Designing a nanobody against a Nitrosomonas F5/8 type C domain-containing protein

The target is an F5/8 type C domain-containing protein from Nitrosomonas, possibly just one domain of it. Its site spans a set of strands and nearby loops, mixing charged, polar and hydrophobic side chains. Every structure and outcome here is a model's prediction, untested by experiment.

Target sequence: MANNVEIGISWKCKCDLDLYARAVPKAQVLYYAEPLSEHGQYWKDYRDAPDATKGYETISFNVPLDLKTLLIAINFYEGDAPQGVSGEIHLSVDGQVYASAFQIKATKGNQGKDIVGTVNSGRSTTHSILIDPLHIVGLK

Starting nanobody: QVQLVESGGGLVQVGGSLRLSCVVSGSILGLSIMGWYRQAPGKRREMVADIVIAVGEDYAGSVKGRFTISRDNAKKTSYLQMNNVKPEDTGVYYCRLSSRGEYWGQGTQVTVSS

Backbone model:
Amino acid sequence: MANNVEIGISWKCKCDLDLYARAVPKAQVLYYAEPLSEHGQYWKDYRDAPDATKGYETISFNVPLDLKTLLIAINFYEGDAPQGVSGEIHLSVDGQVYASAFQIKATKGNQGKDIVGTVNSGRSTTHSILIDPLHIVGLK
Amino acid sequence: QVQLVESGGGLVQVGGSLRLSCVVSGSILGLSIMGWYRQAPGKRREMVADIVIAVGEDYAGSVKGRFTISRDNAKKTSYLQMNNVKPEDTGVYYCRLSSRGEYWGQGTQVTVSS
């Protein structure tokens, strides 16, 4: 369905968020610890390190994929956010960029405690949220 | 191979305006951050402005209201419009790209004179 898909998340807080994506069920999940596969690449922007007050992460796919099978998850790993974390998610589909807001209501990071469960179950938690790519592009 | 080339630097009088350009050549991916940093003599390089594709601009406090960053994705170019410049704006201005890696230009000198 789509030949060139990229996902990006941006946020403004002293928070460590991590982007996860999988092109199809049972494919390798791209994220900070496994940033390269035959399907794509993860990149984290480290501007303003070490005292970063904002972040940006992307996952770019180099294979055609169906947005209906694309899994996207965001986890609040580390930091303190008394009001939760608000951010923007960007989806580039064959050169067309779509954007939507996201919010994670947790006020502290969880060191990745929930993310494996979220990816496996398809259920969001307080710290690990799923993003529906069809909602972002307005097909839902 | 990604390369960044700045242009538009030079001498400008206090209170004047200057527009910097940064052209990206080589392979570039869609989602990216383009930014401008500056370094005055004897100081560390500091952020001036950046822009995350179509969604967000951010500025250093010392330049808010005076500088504007923009980008033209079709031309693979970012711009820094510098208005009402001050002596403390003097320095070498560097273009930055973050897209499957971090890339920097070689810099363009801006000198503010009275």

Numbering is sequential along each chain, with no antibody scheme. Substitutions are always in the binder, and each round is compared with the baseline, the best design so far.

Problem: What happens with Asp50→Leu in CDR2 and Arg96→His in CDR3?

Solution: The variant is far inferior by the score. Asp50 formed salt bridges with target Arg47 and Lys54, and Arg96 with target Asp45. In a changed pose, Leu50 rests against target Tyr56 and His96 finds no lasting partner. Losing complementary charges is a likely cause.

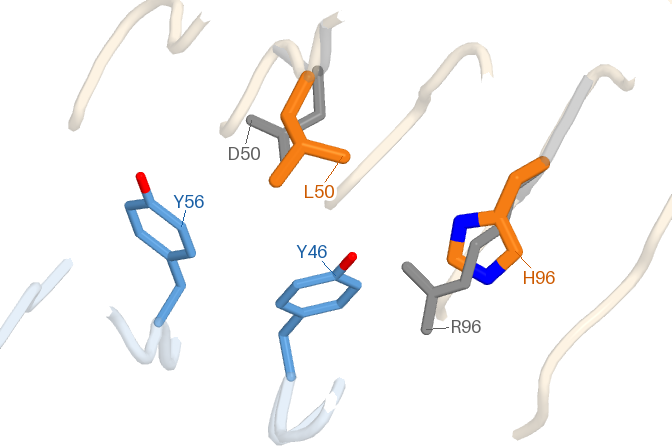
Asp50→Leu and Arg96→His near target Tyr46 and Tyr56, the old binder overlaid on the new pose, with old side chains gray, new ones orange and target residues blue. The close-ups each come from a single predicted structure, whose polar contacts are dashed; the text follows the consensus of the predictions, so the two can differ.

Problem: How do Leu31→Asn and Ser32→Trp fare in CDR1?

Solution: They are predicted to diminish binding sharply, and the model cannot place the binder reliably. Leu31 nestled among target Glu6, Ile7, His90, Ser92 and Val97, while Ser32 only grazed Tyr56. Polar asparagine may suit that patch poorly, or tryptophan may crowd it.

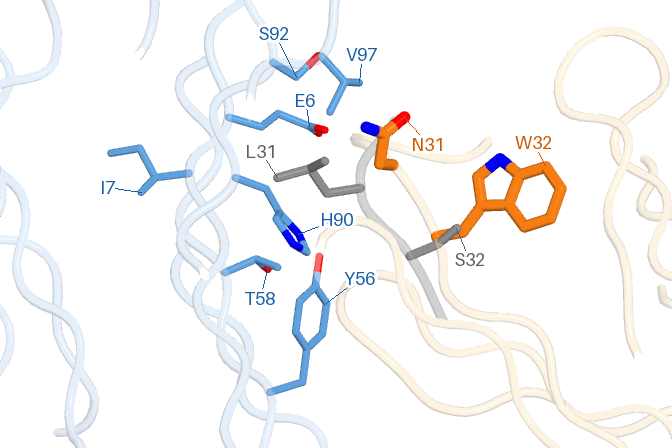
Leu31→Asn and Ser32→Trp, overlaid on the earlier pose, near target Glu6, Tyr56 and Val97.

Problem: What of Leu31→Pro with Arg96→Tyr?

Solution: Binding is far less likely, by the model, and the pose is uncertain. Leu31's backbone hydrogen-bonded to target Glu6, and proline has no backbone NH to donate. Tyrosine also removes the charge that paired with target Asp45.

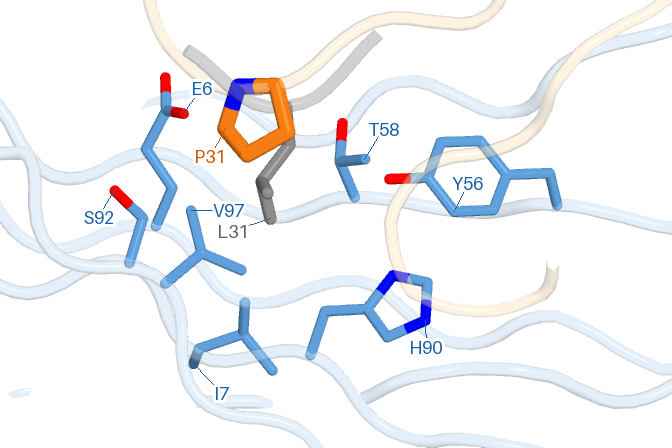
Leu31→Pro, overlaid on the earlier pose, near target Glu6, Ile7 and His90.

Problem: Suppose we make Ile33→Val in CDR1 and Arg100→Asn in CDR3?

Solution: By the score, this is much inferior. Ile33 touched target Asp45, Arg47 and Tyr56; the shorter valine reaches only Tyr56. Asn100 retains contact with target Gln41 and hydrogen-bonds to Ser60. Binder Ser32 gains hydrogen bonds to target Glu6 and Tyr56, but Leu31 leaves Glu6 and Ile7, which may outweigh the gains.

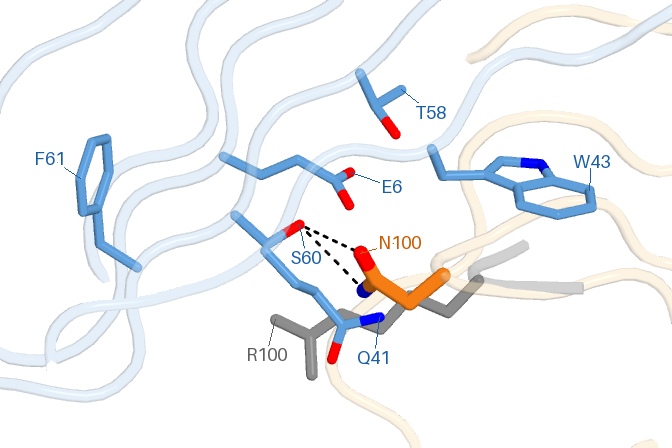
Arg100→Asn near target Gln41, Trp43 and Ser60.

Problem: Where do Leu31→Met and Asp50→Tyr lead?

Solution: The model finds binding far less likely and offers no dependable pose. Methionine is hydrophobic but lacks leucine's branch, and tyrosine cannot replace the salt bridges to target Arg47 and Lys54. Either could be responsible.

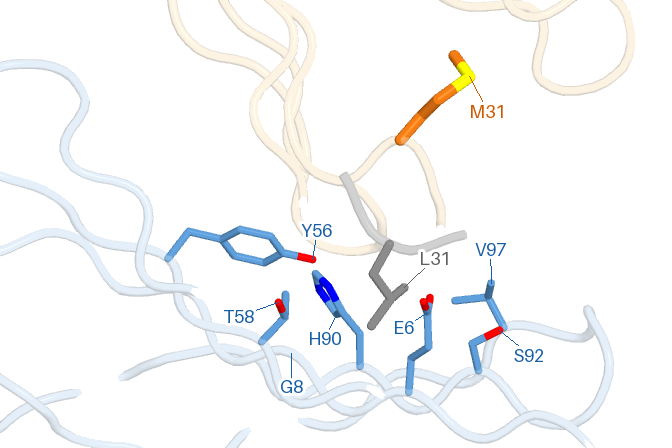
Leu31→Met, overlaid on the earlier pose, near target Glu6, His90 and Val97.

Problem: What if Ile33→Val comes with Glu102→Ile in CDR3?

Solution: Predicted binding is greatly diminished. Val33 again loses target Asp45 and Arg47, while Ile102 lies against Trp43 as glutamate did. Binder Ser98 loses its hydrogen bond to Trp43, although Asp58 and Arg100 gain polar links to target Lys12 and Gln41. The repeat casts suspicion on valine without isolating it.

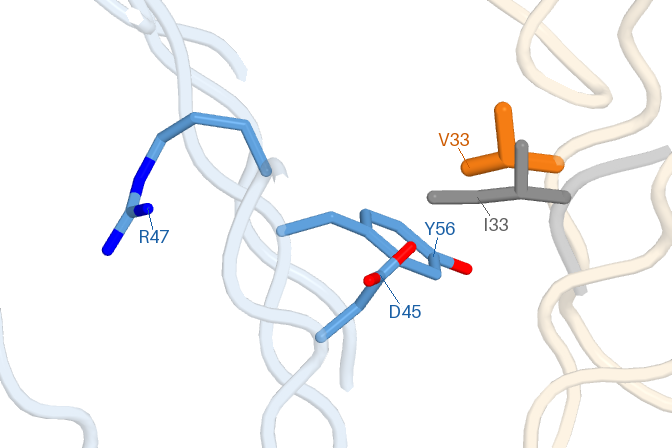
Ile33→Val near target Asp45, Arg47 and Tyr56.

Problem: What follows from Gly30→Ile in CDR1 and Ile53→Leu in CDR2?

Solution: The pair is superior by the score and becomes the baseline. Ile30 keeps glycine's backbone hydrogen bond to target Glu6 and adds a side chain against Glu6 and Ser92. Position 53, which brushed target His90 and Val97, now brushes only Val97, and binder Asp58 settles against target Lys54. The extra buried surface at 30 plausibly helps, though neither substitution is tested alone.

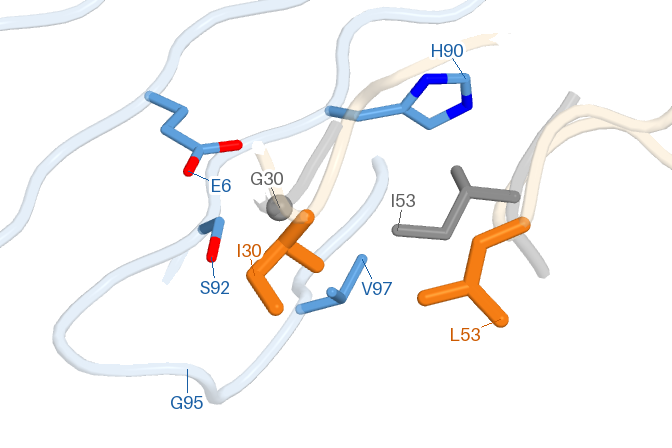
Gly30→Ile and Ile53→Leu near target Glu6, His90, Ser92 and Val97.

Problem: How about Leu29→Phe in CDR1 and Tyr59→Leu in CDR2?

Solution: This design is less likely to bind, by the model. Phe29 keeps leucine's contacts with target Glu6 and Ser60, and position 59 has no consistent partner before or after. However, Ile30 loses its packing against target Glu6, and Leu31 against Val97, so the ring may displace its neighbors.

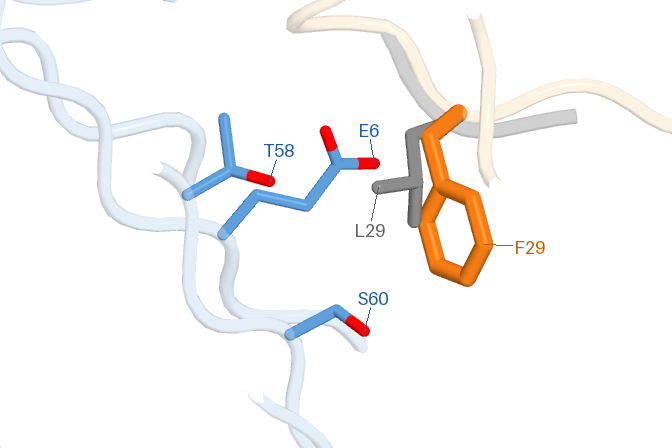
Leu29→Phe near target Glu6, Thr58 and Ser60.

Problem: What do Leu31→Ile and Arg96→Gly do?

Solution: They are far inferior by the score, with no trustworthy pose. Isoleucine branches closer to the backbone and may fit leucine's niche badly, while glycine offers target Asp45 no side chain.

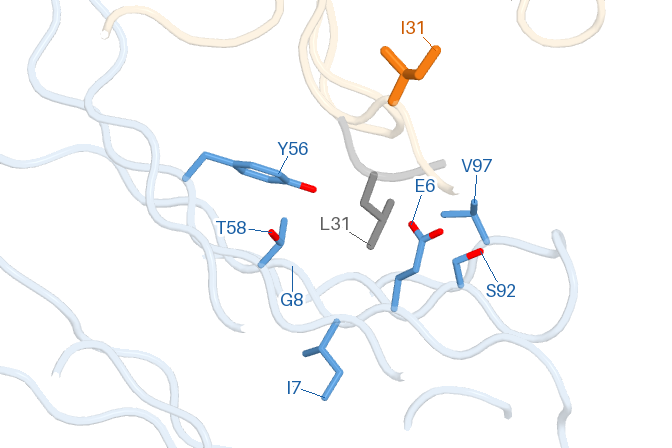
Leu31→Ile, overlaid on the earlier pose, near target Glu6, Ile7 and Val97.

Problem: And Leu29→Phe with Ser99→Arg in CDR3?

Solution: Binding is predicted to diminish steeply, and the binder's placement is unresolved. Ser99 only skimmed target Trp43. Since Phe29 allowed a pose earlier, the long, positive arginine may be an added burden.

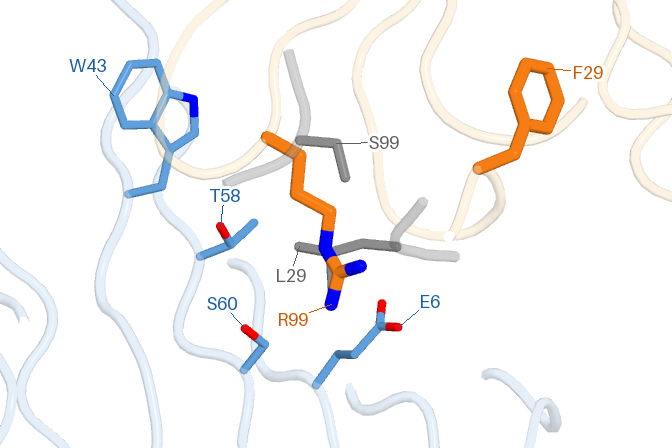
Leu29→Phe and Ser99→Arg, overlaid on the earlier pose, near target Glu6, Trp43 and Ser60.

Problem: What comes of Leu29→Tyr and Ser99→Tyr?

Solution: The result is much inferior by the score. Tyr29 keeps target Glu6 but loses Ser60. Tyr99 hydrogen-bonds to Glu6 and lies against target Thr58 and Ser60, and CDR2 gains contacts with Arg47. Yet Ile30 and Leu31 again lose their packing against target Glu6 and Val97, respectively, suggesting that the rings disturb CDR1.

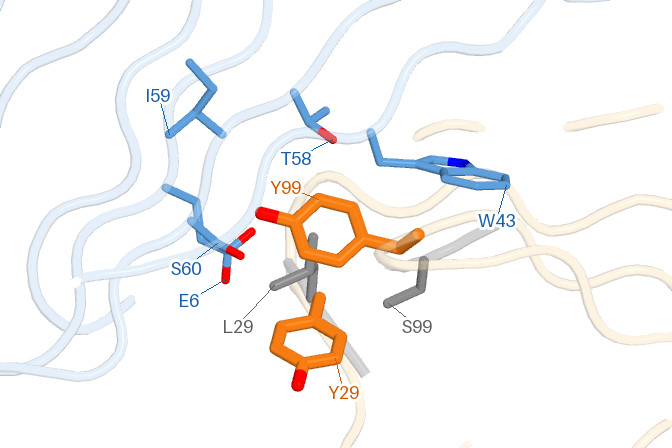
Ser99→Tyr and Leu29→Tyr near target Glu6, Thr58 and Ser60.

Problem: What should we expect from Ile33→Arg with Asp58→Gly in CDR2?

Solution: By the model, binding is far less likely, and no pose is convincing. Arginine could pair with target Asp45, but might be repelled by Arg47. Glycine gives up the salt bridge to target Lys54.

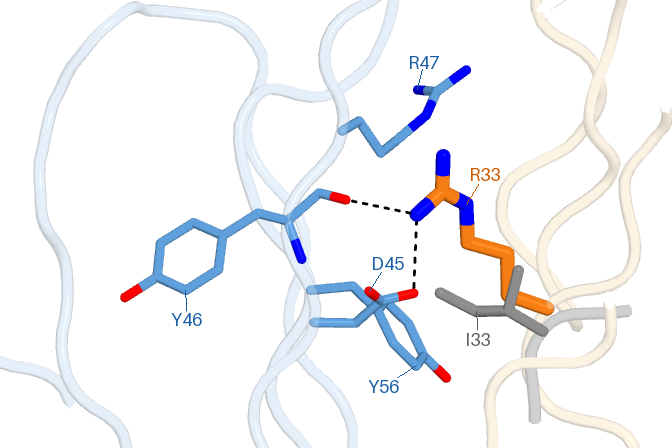
Ile33→Arg near target Asp45, Arg47 and Tyr56.

Problem: How does CDR1 respond to Leu29→Ser and Leu31→Val?

Solution: Predicted binding diminishes heavily. Ser29 trades packing for a hydrogen bond to target Glu6. Val31 touches Glu6 and makes a backbone hydrogen bond to target Tyr56, but abandons Ile7, His90, Ser92 and Val97. Binder Ile30 loses packing against Glu6 too. These smaller side chains probably leave the surface underfilled.

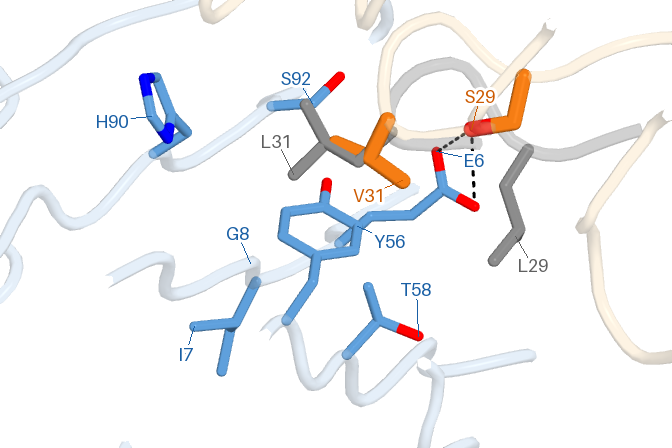
Leu31→Val and Leu29→Ser near target Glu6, Tyr56 and His90.

Problem: What about Leu31→Arg with Asp50→Tyr?

Solution: This variant is far inferior by the score and lacks a reliable pose. It puts charge in a partly hydrophobic niche and removes the acid paired with target Arg47; both could hurt.

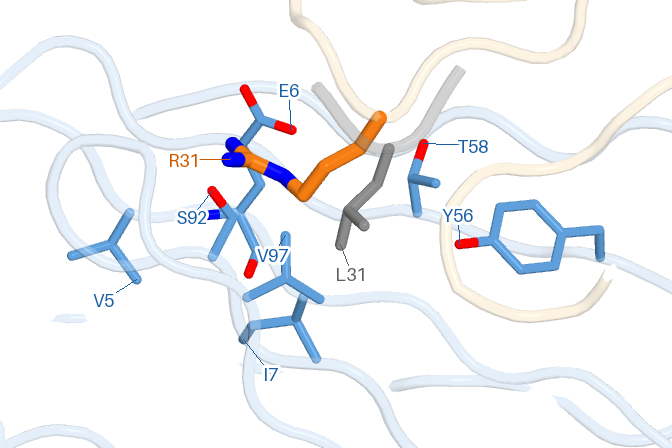
Leu31→Arg, overlaid on the earlier pose, near target Glu6, Ile7 and Val97.

Problem: What is the effect of Asp58→Asn and Arg96→Tyr?

Solution: The two designs are about level by the score, so the baseline stays. The salt bridges to target Lys54 and Asp45 vanish, and Asn58 merely brushes target Asp51 and Thr53. But Tyr96 hydrogen-bonds to Asp45 and Arg47 and rests against Arg47, which binder Tyr37 also engages. These contacts may compensate, and they point to proline as the likelier trouble in round three.

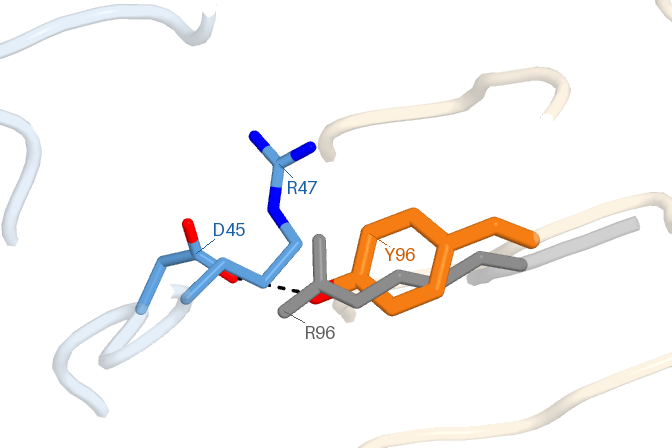
Arg96→Tyr near target Asp45 and Arg47.

Problem: How do Ile33→Leu and Ser98→Lys in CDR3 turn out?

Solution: They make binding much less likely, by the model. Leu33 retains only target Arg47. Lys98 replaces serine's hydrogen bonds to target Trp43 and Asp45 with a salt bridge to Asp45, and binder Arg96 loses its own, perhaps through competition. Binder Asp58 also loses its bridge to target Lys54 and lies near the like-charged Asp51.

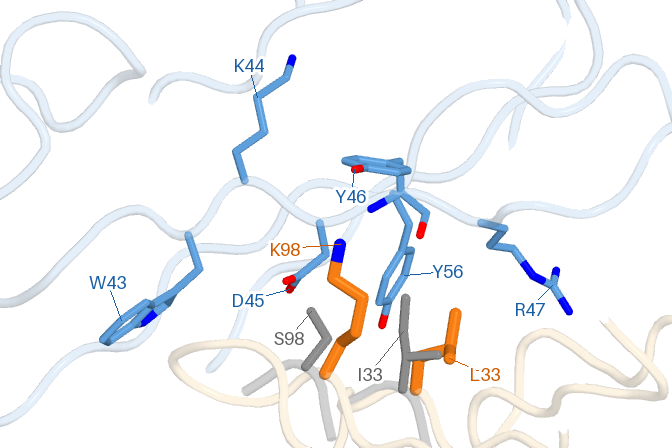
Ser98→Lys and Ile33→Leu near target Trp43, Asp45 and Arg47.

Problem: What happens with Val55→Asn in CDR2 and Ser99→Asp?

Solution: The pair is predicted to boost binding and becomes the baseline. Asn55 gives up valine's contact with target Ser10, and Asp99 skims Trp43 as serine did. Binder Arg96 gains packing against target Arg47, while Asp58 loses packing against Lys54. These contacts do not clearly explain the improvement.

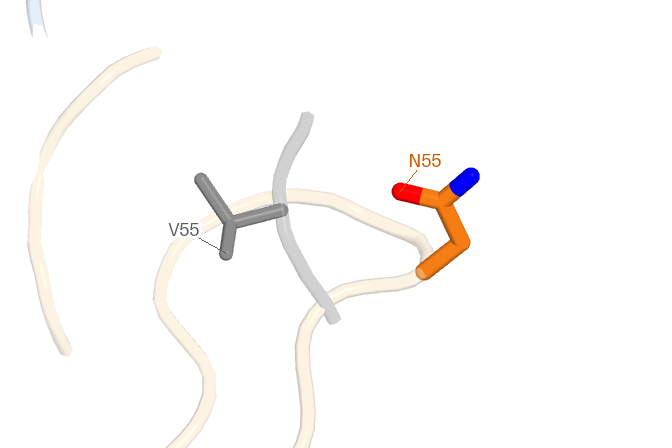
Val55→Asn, with the old binder overlaid on the new pose and no target residue close enough to draw.

Problem: What of Leu29→Phe with Arg96→Val?

Solution: By the score, it is far inferior. Phe29 adds target Gln41 to its contacts. Val96 still touches target Arg47 but, unlike arginine or tyrosine, cannot bond to Asp45, a plausible cost. Binder Arg100 loses its backbone hydrogen bond to Gln41, while Tyr37 and Glu102 pick up target Asp48 and Arg47.

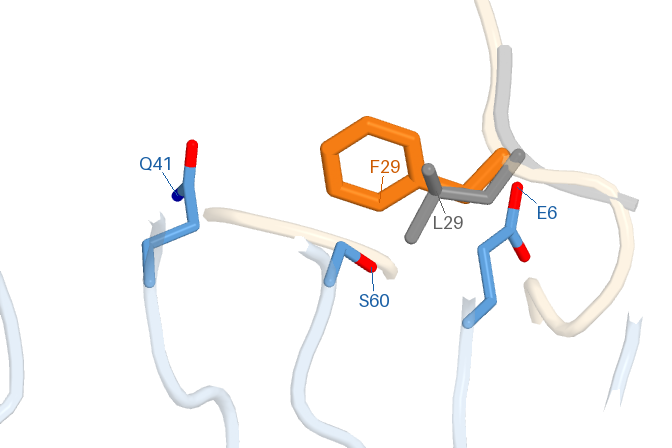
Leu29→Phe near target Glu6, Gln41 and Ser60.

The best design carries Gly30→Ile, Ile53→Leu, Val55→Asn and Ser99→Asp. It is far superior to the start by the score, with a confidently predicted interface.

Final nanobody: QVQLVESGGGLVQVGGSLRLSCVVSGSILILSIMGWYRQAPGKRREMVADIVLANGEDYAGSVKGRFTISRDNAKKTSYLQMNNVKPEDTGVYYCRLSDRGEYWGQGTQVTVSS

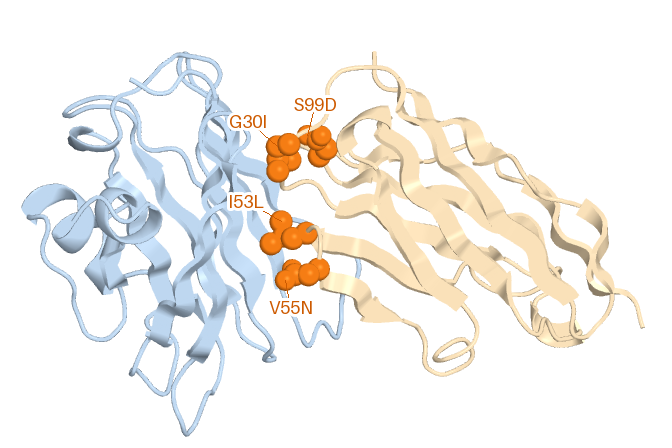
The final complex, with the target pale blue, the binder pale orange and side chains differing from the start as orange spheres.

What does this target want? Substitutions came in pairs, so individual preferences are inferences. The predictions favor aliphatic CDR1 side chains: Leu29 against target Glu6 and Ser60, Ile30 against Glu6 and Ser92, Leu31 among Glu6, Ile7, His90 and Ser92, and Ile33 against Asp45 and Tyr56. The backbone at 30 and 31 hydrogen-bonds to Glu6. Binder Val52 and Leu53 add hydrophobic contact with target Tyr56 and His90.

At the target's charged loop, the predictions favor an acid at binder 50 for Arg47 and a side chain at 96 able to bond to Asp45. Binder Asp58 pairs with target Lys54, although Asn58 with Tyr96 does about as well. Small, polar Ser98 bonds to target Trp43 and Asp45, while Arg100 and Glu102 cover Gln41 and Trp43. Polar residues suit peripheral positions 55 and 99.

The predictions argue against replacing Leu31, Ile33 or Asp50, against rings at 29, and against bulky side chains at 98 or 99.